Shaping a nanobody against a VbhA domain protein

A leucine next to an aspartate makes a greasy spot in a heavily charged site on the target, the antitoxin VbhA domain-containing protein of Caenispirillum salinarum. The structures and binding effects described here are all computed, and none has been measured.

Target: MAESDDERPIDLEAAMLDPTTVFDDPTEVAAHAHLTVQQKRAILERWKRSAEARSASNEVTREEAERARGHLSRVELAEGLIDRPNPLD

Starting nanobody: QVQLVESGGGLVQAGDSLRLSCAASGRYFSRLILGWFRQAPGKERERVASIGRSGGSTDYADSVKGRFTISRDNAKRTLYLQMNTLKPEDTAVYYCAALAGFGWSYWGQGTQVTVSS

This is the structural model for those sequences.
Amino acid sequence: MAESDDERPIDLEAAMLDPTTVFDDPTEVAAHAHLTVQQKRAILERWKRSAEARSASNEVTREEAERARGHLSRVELAEGLIDRPNPLD
Amino acid sequence: QVQLVESGGGLVQAGDSLRLSCAASGRYFSRLILGWFRQAPGKERERVASIGRSGGSTDYADSVKGRFTISRDNAKRTLYLQMNTLKPEDTAVYYCAALAGFGWSYWGQGTQVTVSS
Repeated sequence: MAESDDERPIDLEAAMLDPTTVFDDPTEVAAHAHLTVQQKRAILERWKRSAEARSASNEVTREEAERARGHLSRVELAEGLIDRPNPLD
Repeated sequence: QVQLVESGGGLVQAGDSLRLSCAASGRYFSRLILGWFRQAPGKERERVASIGRSGGSTDYADSVKGRFTISRDNAKRTLYLQMNTLKPEDTAVYYCAALAGFGWSYWGQGTQVTVSS
């Protein structure tokens, strides 16, 4: 792993508007060294709701709807990880 | 923020082809789901096509399937719509849009496409 998320500026405004522009997977939110637990929970809740909307949308591609559906289970996983020690991942 | 600017519209005849471009500014282009919409006079805006982040997945309205092709070039921050076999019914203002959060949050100003018979 060549780079760490610790070195990137956190664009909280973008993450709260659309977490998928900032993160590739919900577990990255849970593992992030510079987010508070409260920020992690807020971002994951936003992710869940946007993924629900996209999974039901007729205006996105089928693959993007399926990606959103897959993210729902990954959000649940990430919510369960919030208090886990790092760097065990 | 993302700013979107369409170009390539114009007056053409039925059967002609036209390629629309949408130039984007901002740093999240490659991570956005993008689309083309259109609005004819007196009608509601409708989705024409959408494209996923990598460009590998696309979706089209039934009325344009087989005639229009959406594509993107993430290195150039540009979205395209190739419109072939144009019909008078395709006459509309065409808008480039980006989906963020719960909906299509970023919009261009639109470019007019007019197809005469």

Numbering is sequential along each chain, not by antibody convention. Mutations are always in the binder, and each variant is compared with the parent sequence, the best design up to that point.

1. Problem: What does G52S+L99Y+A100F do? Solution: It gives a far better predicted binder and becomes the parent sequence. In CDR3, Y99 keeps leucine's contact with target R54 and adds V60, while F100 extends from target L17 to D18 and T21. In CDR2, S52 gains a hydrogen bond to target E63. Broader aromatic cover and the new hydroxyl may both help.

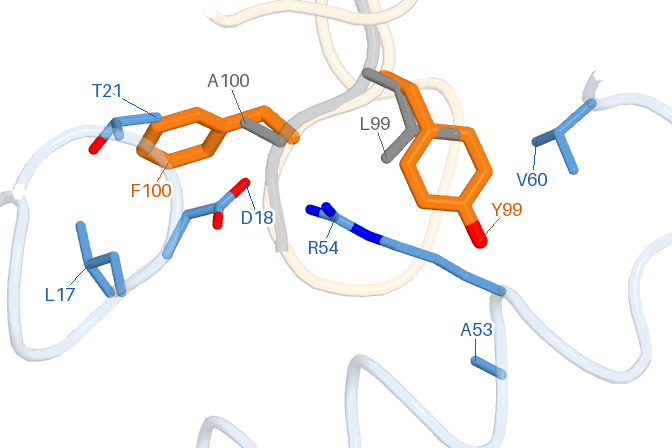
L99Y+A100F near target L17, T21, R54 and V60, with old side chains gray, new ones orange and target residues blue. Dashes in these pictures mark polar contacts in a single prediction; some don't hold up in repeat predictions, and the text doesn't count them.

2. Problem: How does L32E+G56E+F100W compare? Solution: Predicted binding is essentially unchanged, and the parent sequence stays. W100 retains phenylalanine's contacts and reaches target A14, suggesting room for a larger ring. Neither glutamate engages the target appreciably, and binder R27 loses its salt bridge to target D11.

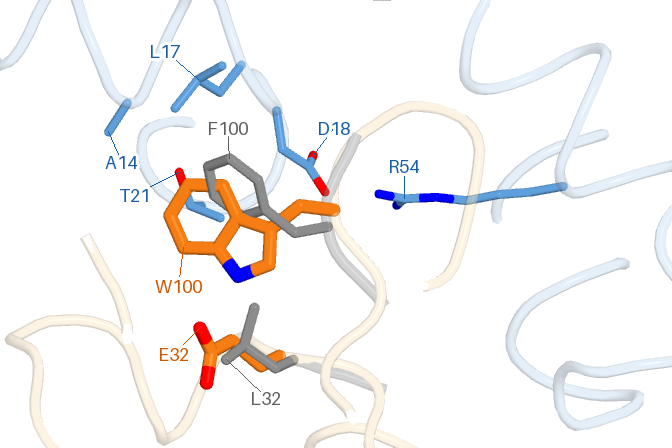
F100W+L32E with target A14, L17, D18 and T21.

3. Problem: What follows from I33M+S52H? Solution: The calculation strongly disfavors it. M33 meets target V60 and E64 as isoleucine does, while H52 shifts serine's hydrogen bond from target E63 to E64. Binder S50 loses hold of target E59 and V60, so the bulkier histidine may disturb the fit.

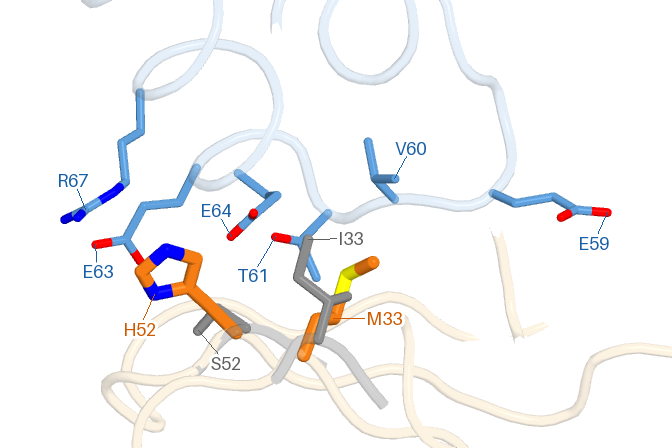
S52H+I33M beside target V60, E63 and E64.

4. Problem: How does S50A+R53N+G56A fare in CDR2? Solution: A much weaker binder is expected. A50 lacks the hydroxyl that bonds to the target's E59 backbone, and N53 loses arginine's backbone hydrogen bond to target E64. These losses probably outweigh removing a positive charge near target R67. Position 56 remains marginal.

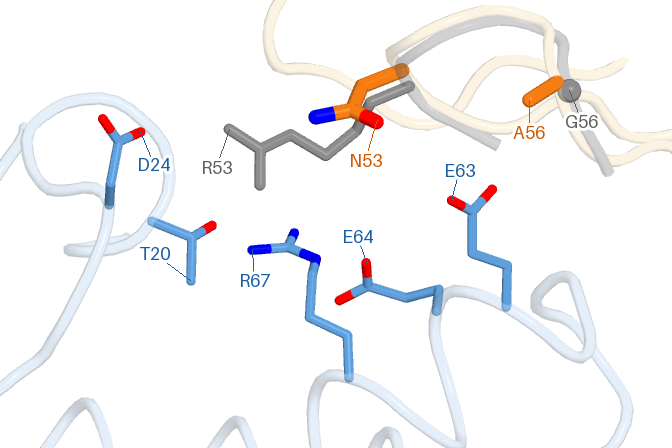
R53N+G56A near target E63, E64 and R67.

5. Problem: What is the effect of S52D+S57N? Solution: It is predicted to impair binding. N57 preserves serine's contacts with target T61 and E63, but D52 gives up both the hydrogen bond to E63 and the contact with E64. Those target glutamates plausibly repel an aspartate.

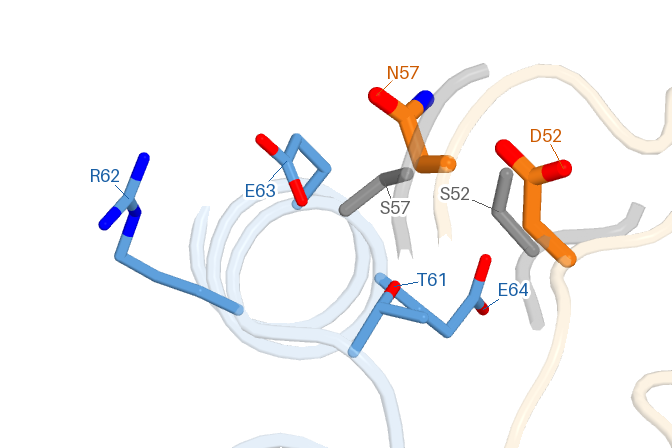
S57N+S52D facing target T61, E63 and E64.

6. Problem: Where does Y99K+F100Y lead? Solution: By the model, this variant is far less likely to bind. It cannot be placed reliably, so its contacts are unknown. Lysine would replace a ring lying against target R54 and V60 with a charge that the arginine could repel.

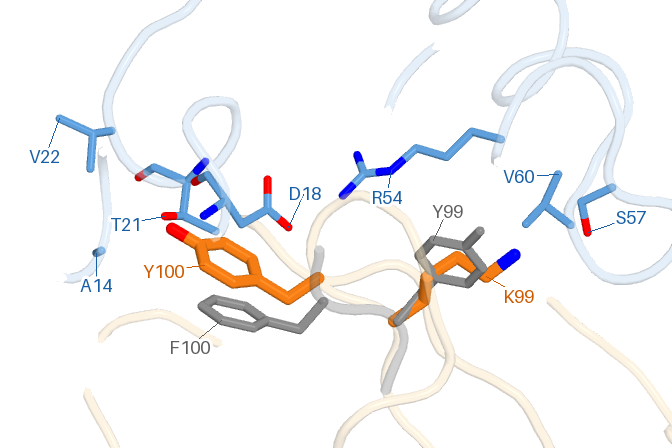
F100Y+Y99K laid onto the parent's pose, near target T21, R54 and V60.

7. Problem: What happens with Y28S+D59Y? Solution: The result is a far poorer predicted binder. In CDR1, serine seems too short to replace tyrosine's hydrogen bond to target D11 or its cover of A14 and T21. Binder Y59 only grazes target T61, which aspartate rests against.

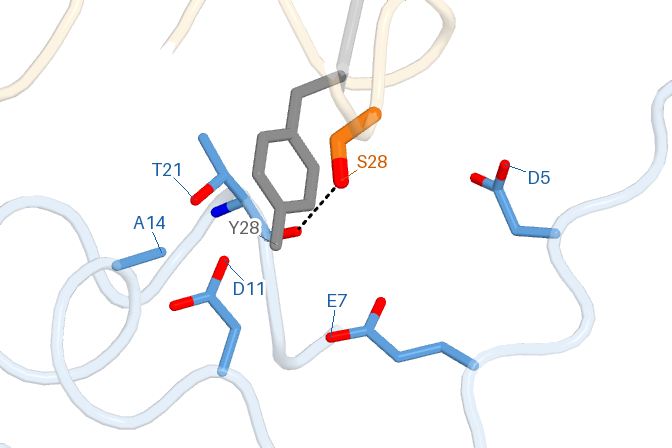
Y28S with target D11, A14 and T21.

8. Problem: How does R31P+S54Q+G56N turn out? Solution: The calculation disfavors it. Proline forfeits arginine's salt bridge to target D24 and hydrogen bond to the T20 backbone. Binder Q54 makes no lasting contact, and a new hydrogen bond from N56 to target E63 apparently fails to compensate.

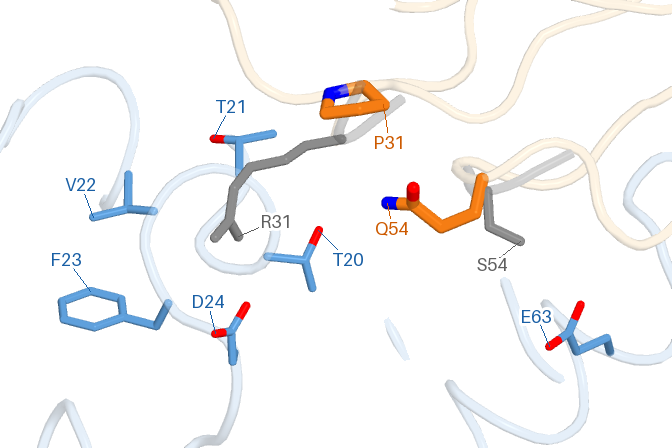
R31P+S54Q with target T20, T21, D24 and E63.

9. Problem: What does I33Q+S105K bring? Solution: It is predicted to improve binding and becomes the parent sequence. Q33 keeps isoleucine's contacts with target V60 and E64, and its amide adds hydrogen bonds to the side chain and backbone of T61. Binder S54 and S57 also gain hydrogen bonds, to target E63 and T61 respectively. K105 merely brushes target L17, making glutamine the likelier contributor.

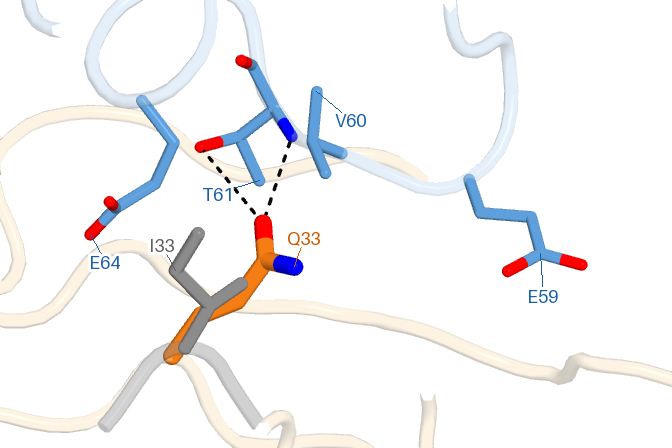
I33Q beside target V60, T61 and E64.

10. Problem: What comes of R53N+Y99W+F100N? Solution: The variant is expected to be a much weaker binder, and no dependable complex emerges. It removes the parent's salt bridge from R53 to target E64, enlarges the ring beside target V60 and takes away the one over L17. Any of these could be responsible.

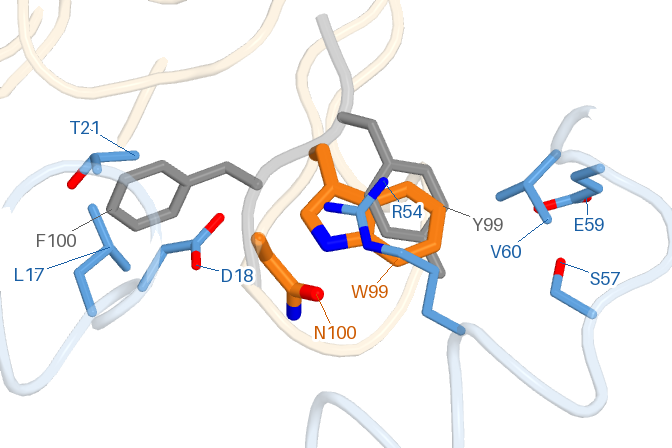
Y99W+F100N near target L17, T21, R54 and V60.

11. Problem: How does Y28R+G56H+F100N perform? Solution: It is predicted to impair binding greatly. R28 forms a salt bridge with target D11 but loses tyrosine's contact with A14, and N100 keeps target D18 while leaving L17 and T21. H56 drops glycine's backbone hydrogen bond to target E63. Polar replacements seem poor substitutes for the two rings.

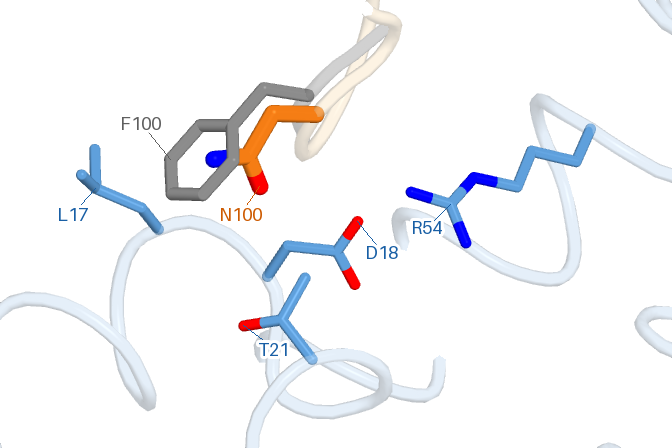
F100N with target L17, D18 and T21.

12. Problem: What does R53E+F102E change? Solution: Binding becomes far less likely, by the model. E53 pairs with target R67 but now faces a like charge at E64, arginine's former partner. E102 pairs with target R46 but abandons phenylalanine's contacts with target S50 and A53. The new salt bridges apparently cannot repay these costs.

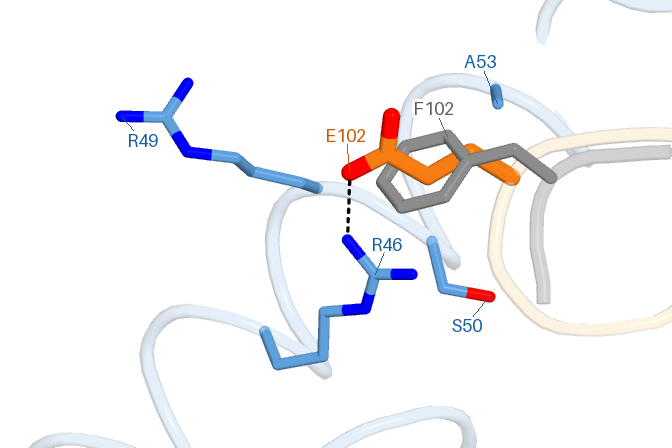
F102E near target R46, R49, S50 and A53.

13. Problem: How does Q33A+W104E compare? Solution: It is heavily disfavored by the calculation. A33 still touches target E64 but loses V60 and glutamine's hydrogen bonds to T61, while binder S54 and S57 shed hydrogen bonds too. W104 contributes little direct contact and E104 nothing steady, which points tentatively to position 33.

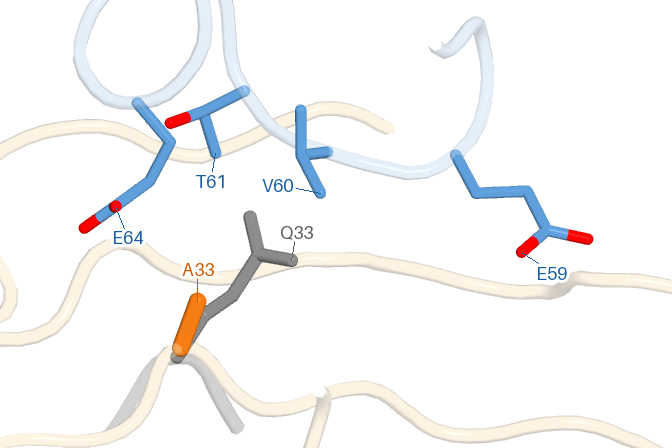
Q33A beside target V60, T61 and E64.

14. Problem: What results from I51K+S52D+Y99N? Solution: This is a much poorer predicted binder, with no trustworthy binding arrangement. Aspartate would again approach target E63 and E64, and asparagine offers no ring for target R54 and V60. I51 hardly meets the target, so contacts say little about the lysine.

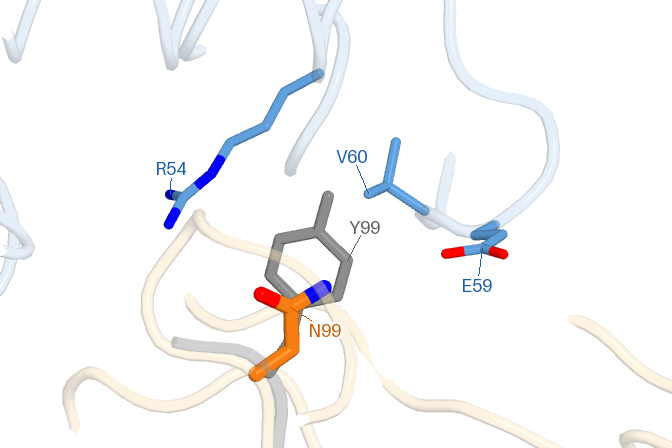
Y99N laid onto the parent's pose, with target R54, E59 and V60.

15. Problem: What does R27I+Y28M+Y99D do? Solution: A far weaker binder is expected, and its position on the target is unresolved. Isoleucine and methionine cannot reproduce the parent's salt bridge and hydrogen bond to target D11. Aspartate might complement target R54 but would probably cover V60 poorly.

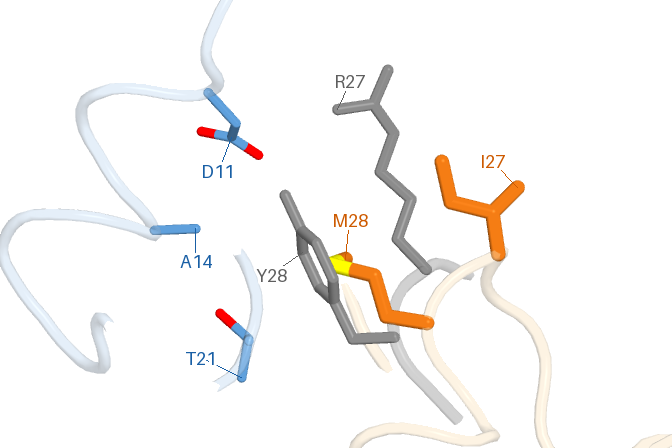
Y28M+R27I laid onto the parent's pose, near target D11, A14 and T21.

16. Problem: What is the outcome of R31Y+D59R? Solution: The calculation disfavors it by a wide margin. Y31 still lies against target T21 but loses arginine's salt bridge to D24 and its hydrogen bonds to the target backbone. Binder R59 gains a bond to the target's V60 backbone, yet Q33 and S57 each lose one to target T61.

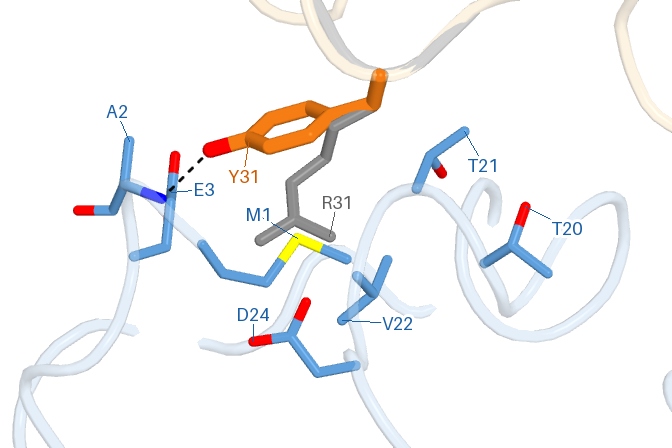
R31Y with target T20, T21 and D24.

17. Problem: How does L32G+S52N+S54D fare? Solution: By the model it is much less likely to bind, and its placement is uncertain. Both replaced serines hydrogen-bond to target E63 in the parent, and binder D54 could repel that glutamate. Glycine might also loosen CDR1, though L32 has little target contact.

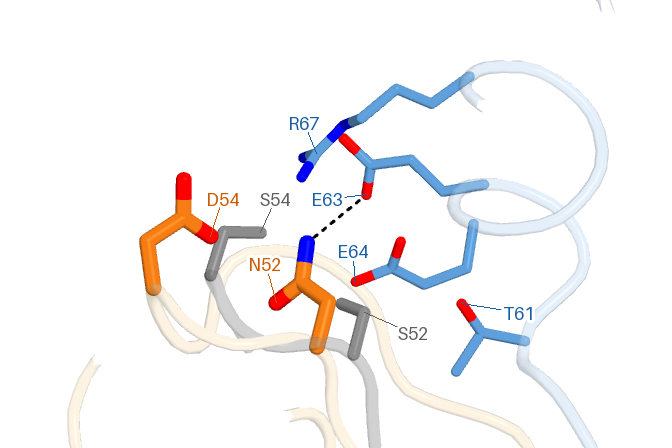
S52N+S54D facing target T61, E63 and E64.

18. Problem: What follows from Y28W+R53K? Solution: These mutations are predicted to impair binding severely. W28 still covers target A14 and T21 but loses tyrosine's hydrogen bond to D11. K53 stays positive yet loses arginine's salt bridge to target E64 and bond to the T20 backbone. The exact polar groups appear to matter beyond aromatic character or charge.

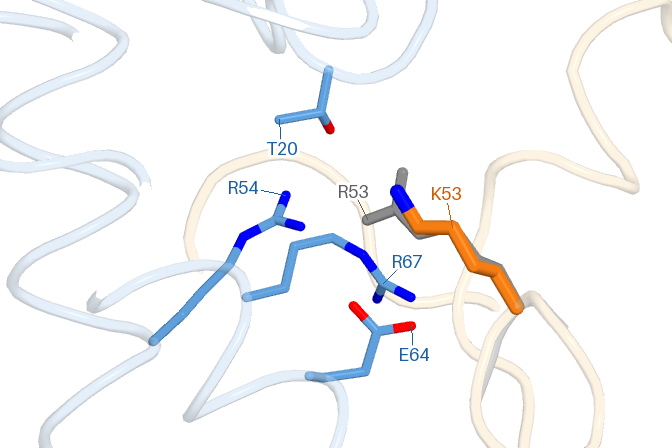
R53K near target T20, R54, E64 and R67.

The best design is variant 9, carrying I33Q+G52S+L99Y+A100F+S105K. It is a far better predicted binder than the starting nanobody, with a confidently modelled interface.

Final sequence: QVQLVESGGGLVQAGDSLRLSCAASGRYFSRLQLGWFRQAPGKERERVASISRSGGSTDYADSVKGRFTISRDNAKRTLYLQMNTLKPEDTAVYYCAAYFGFGWKYWGQGTQVTVSS

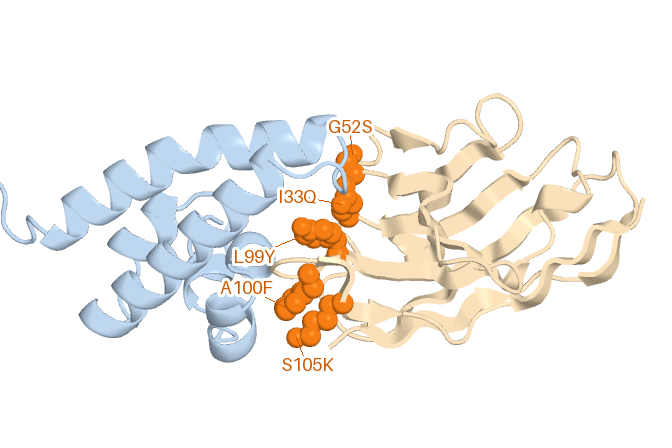
The final complex, with the target pale blue, the binder pale orange and side chains that differ from the start as orange spheres.

Every variant combines mutations, so preferences at single positions are inferences. In CDR3, the predictions favor aromatic side chains: Y99 against target R54 and V60, F100 (or possibly tryptophan) over target L17 and T21, and F102 along the target helix from R46 to A53. In CDR1, they favor R27 and Y28 at target D11, R31 at target D24, and Q33 bonding to target T61. In CDR2, they favor small serines at 52, 54 and 57 around target T61 and E63, with R53 reaching target T20 and E64.

The predictions argue against aspartates at binder 52 or 54, bulk at 52, trading the CDR3 rings for charged or small polar groups, and replacing Y28, R31 or R53, even where the substitute looks similar.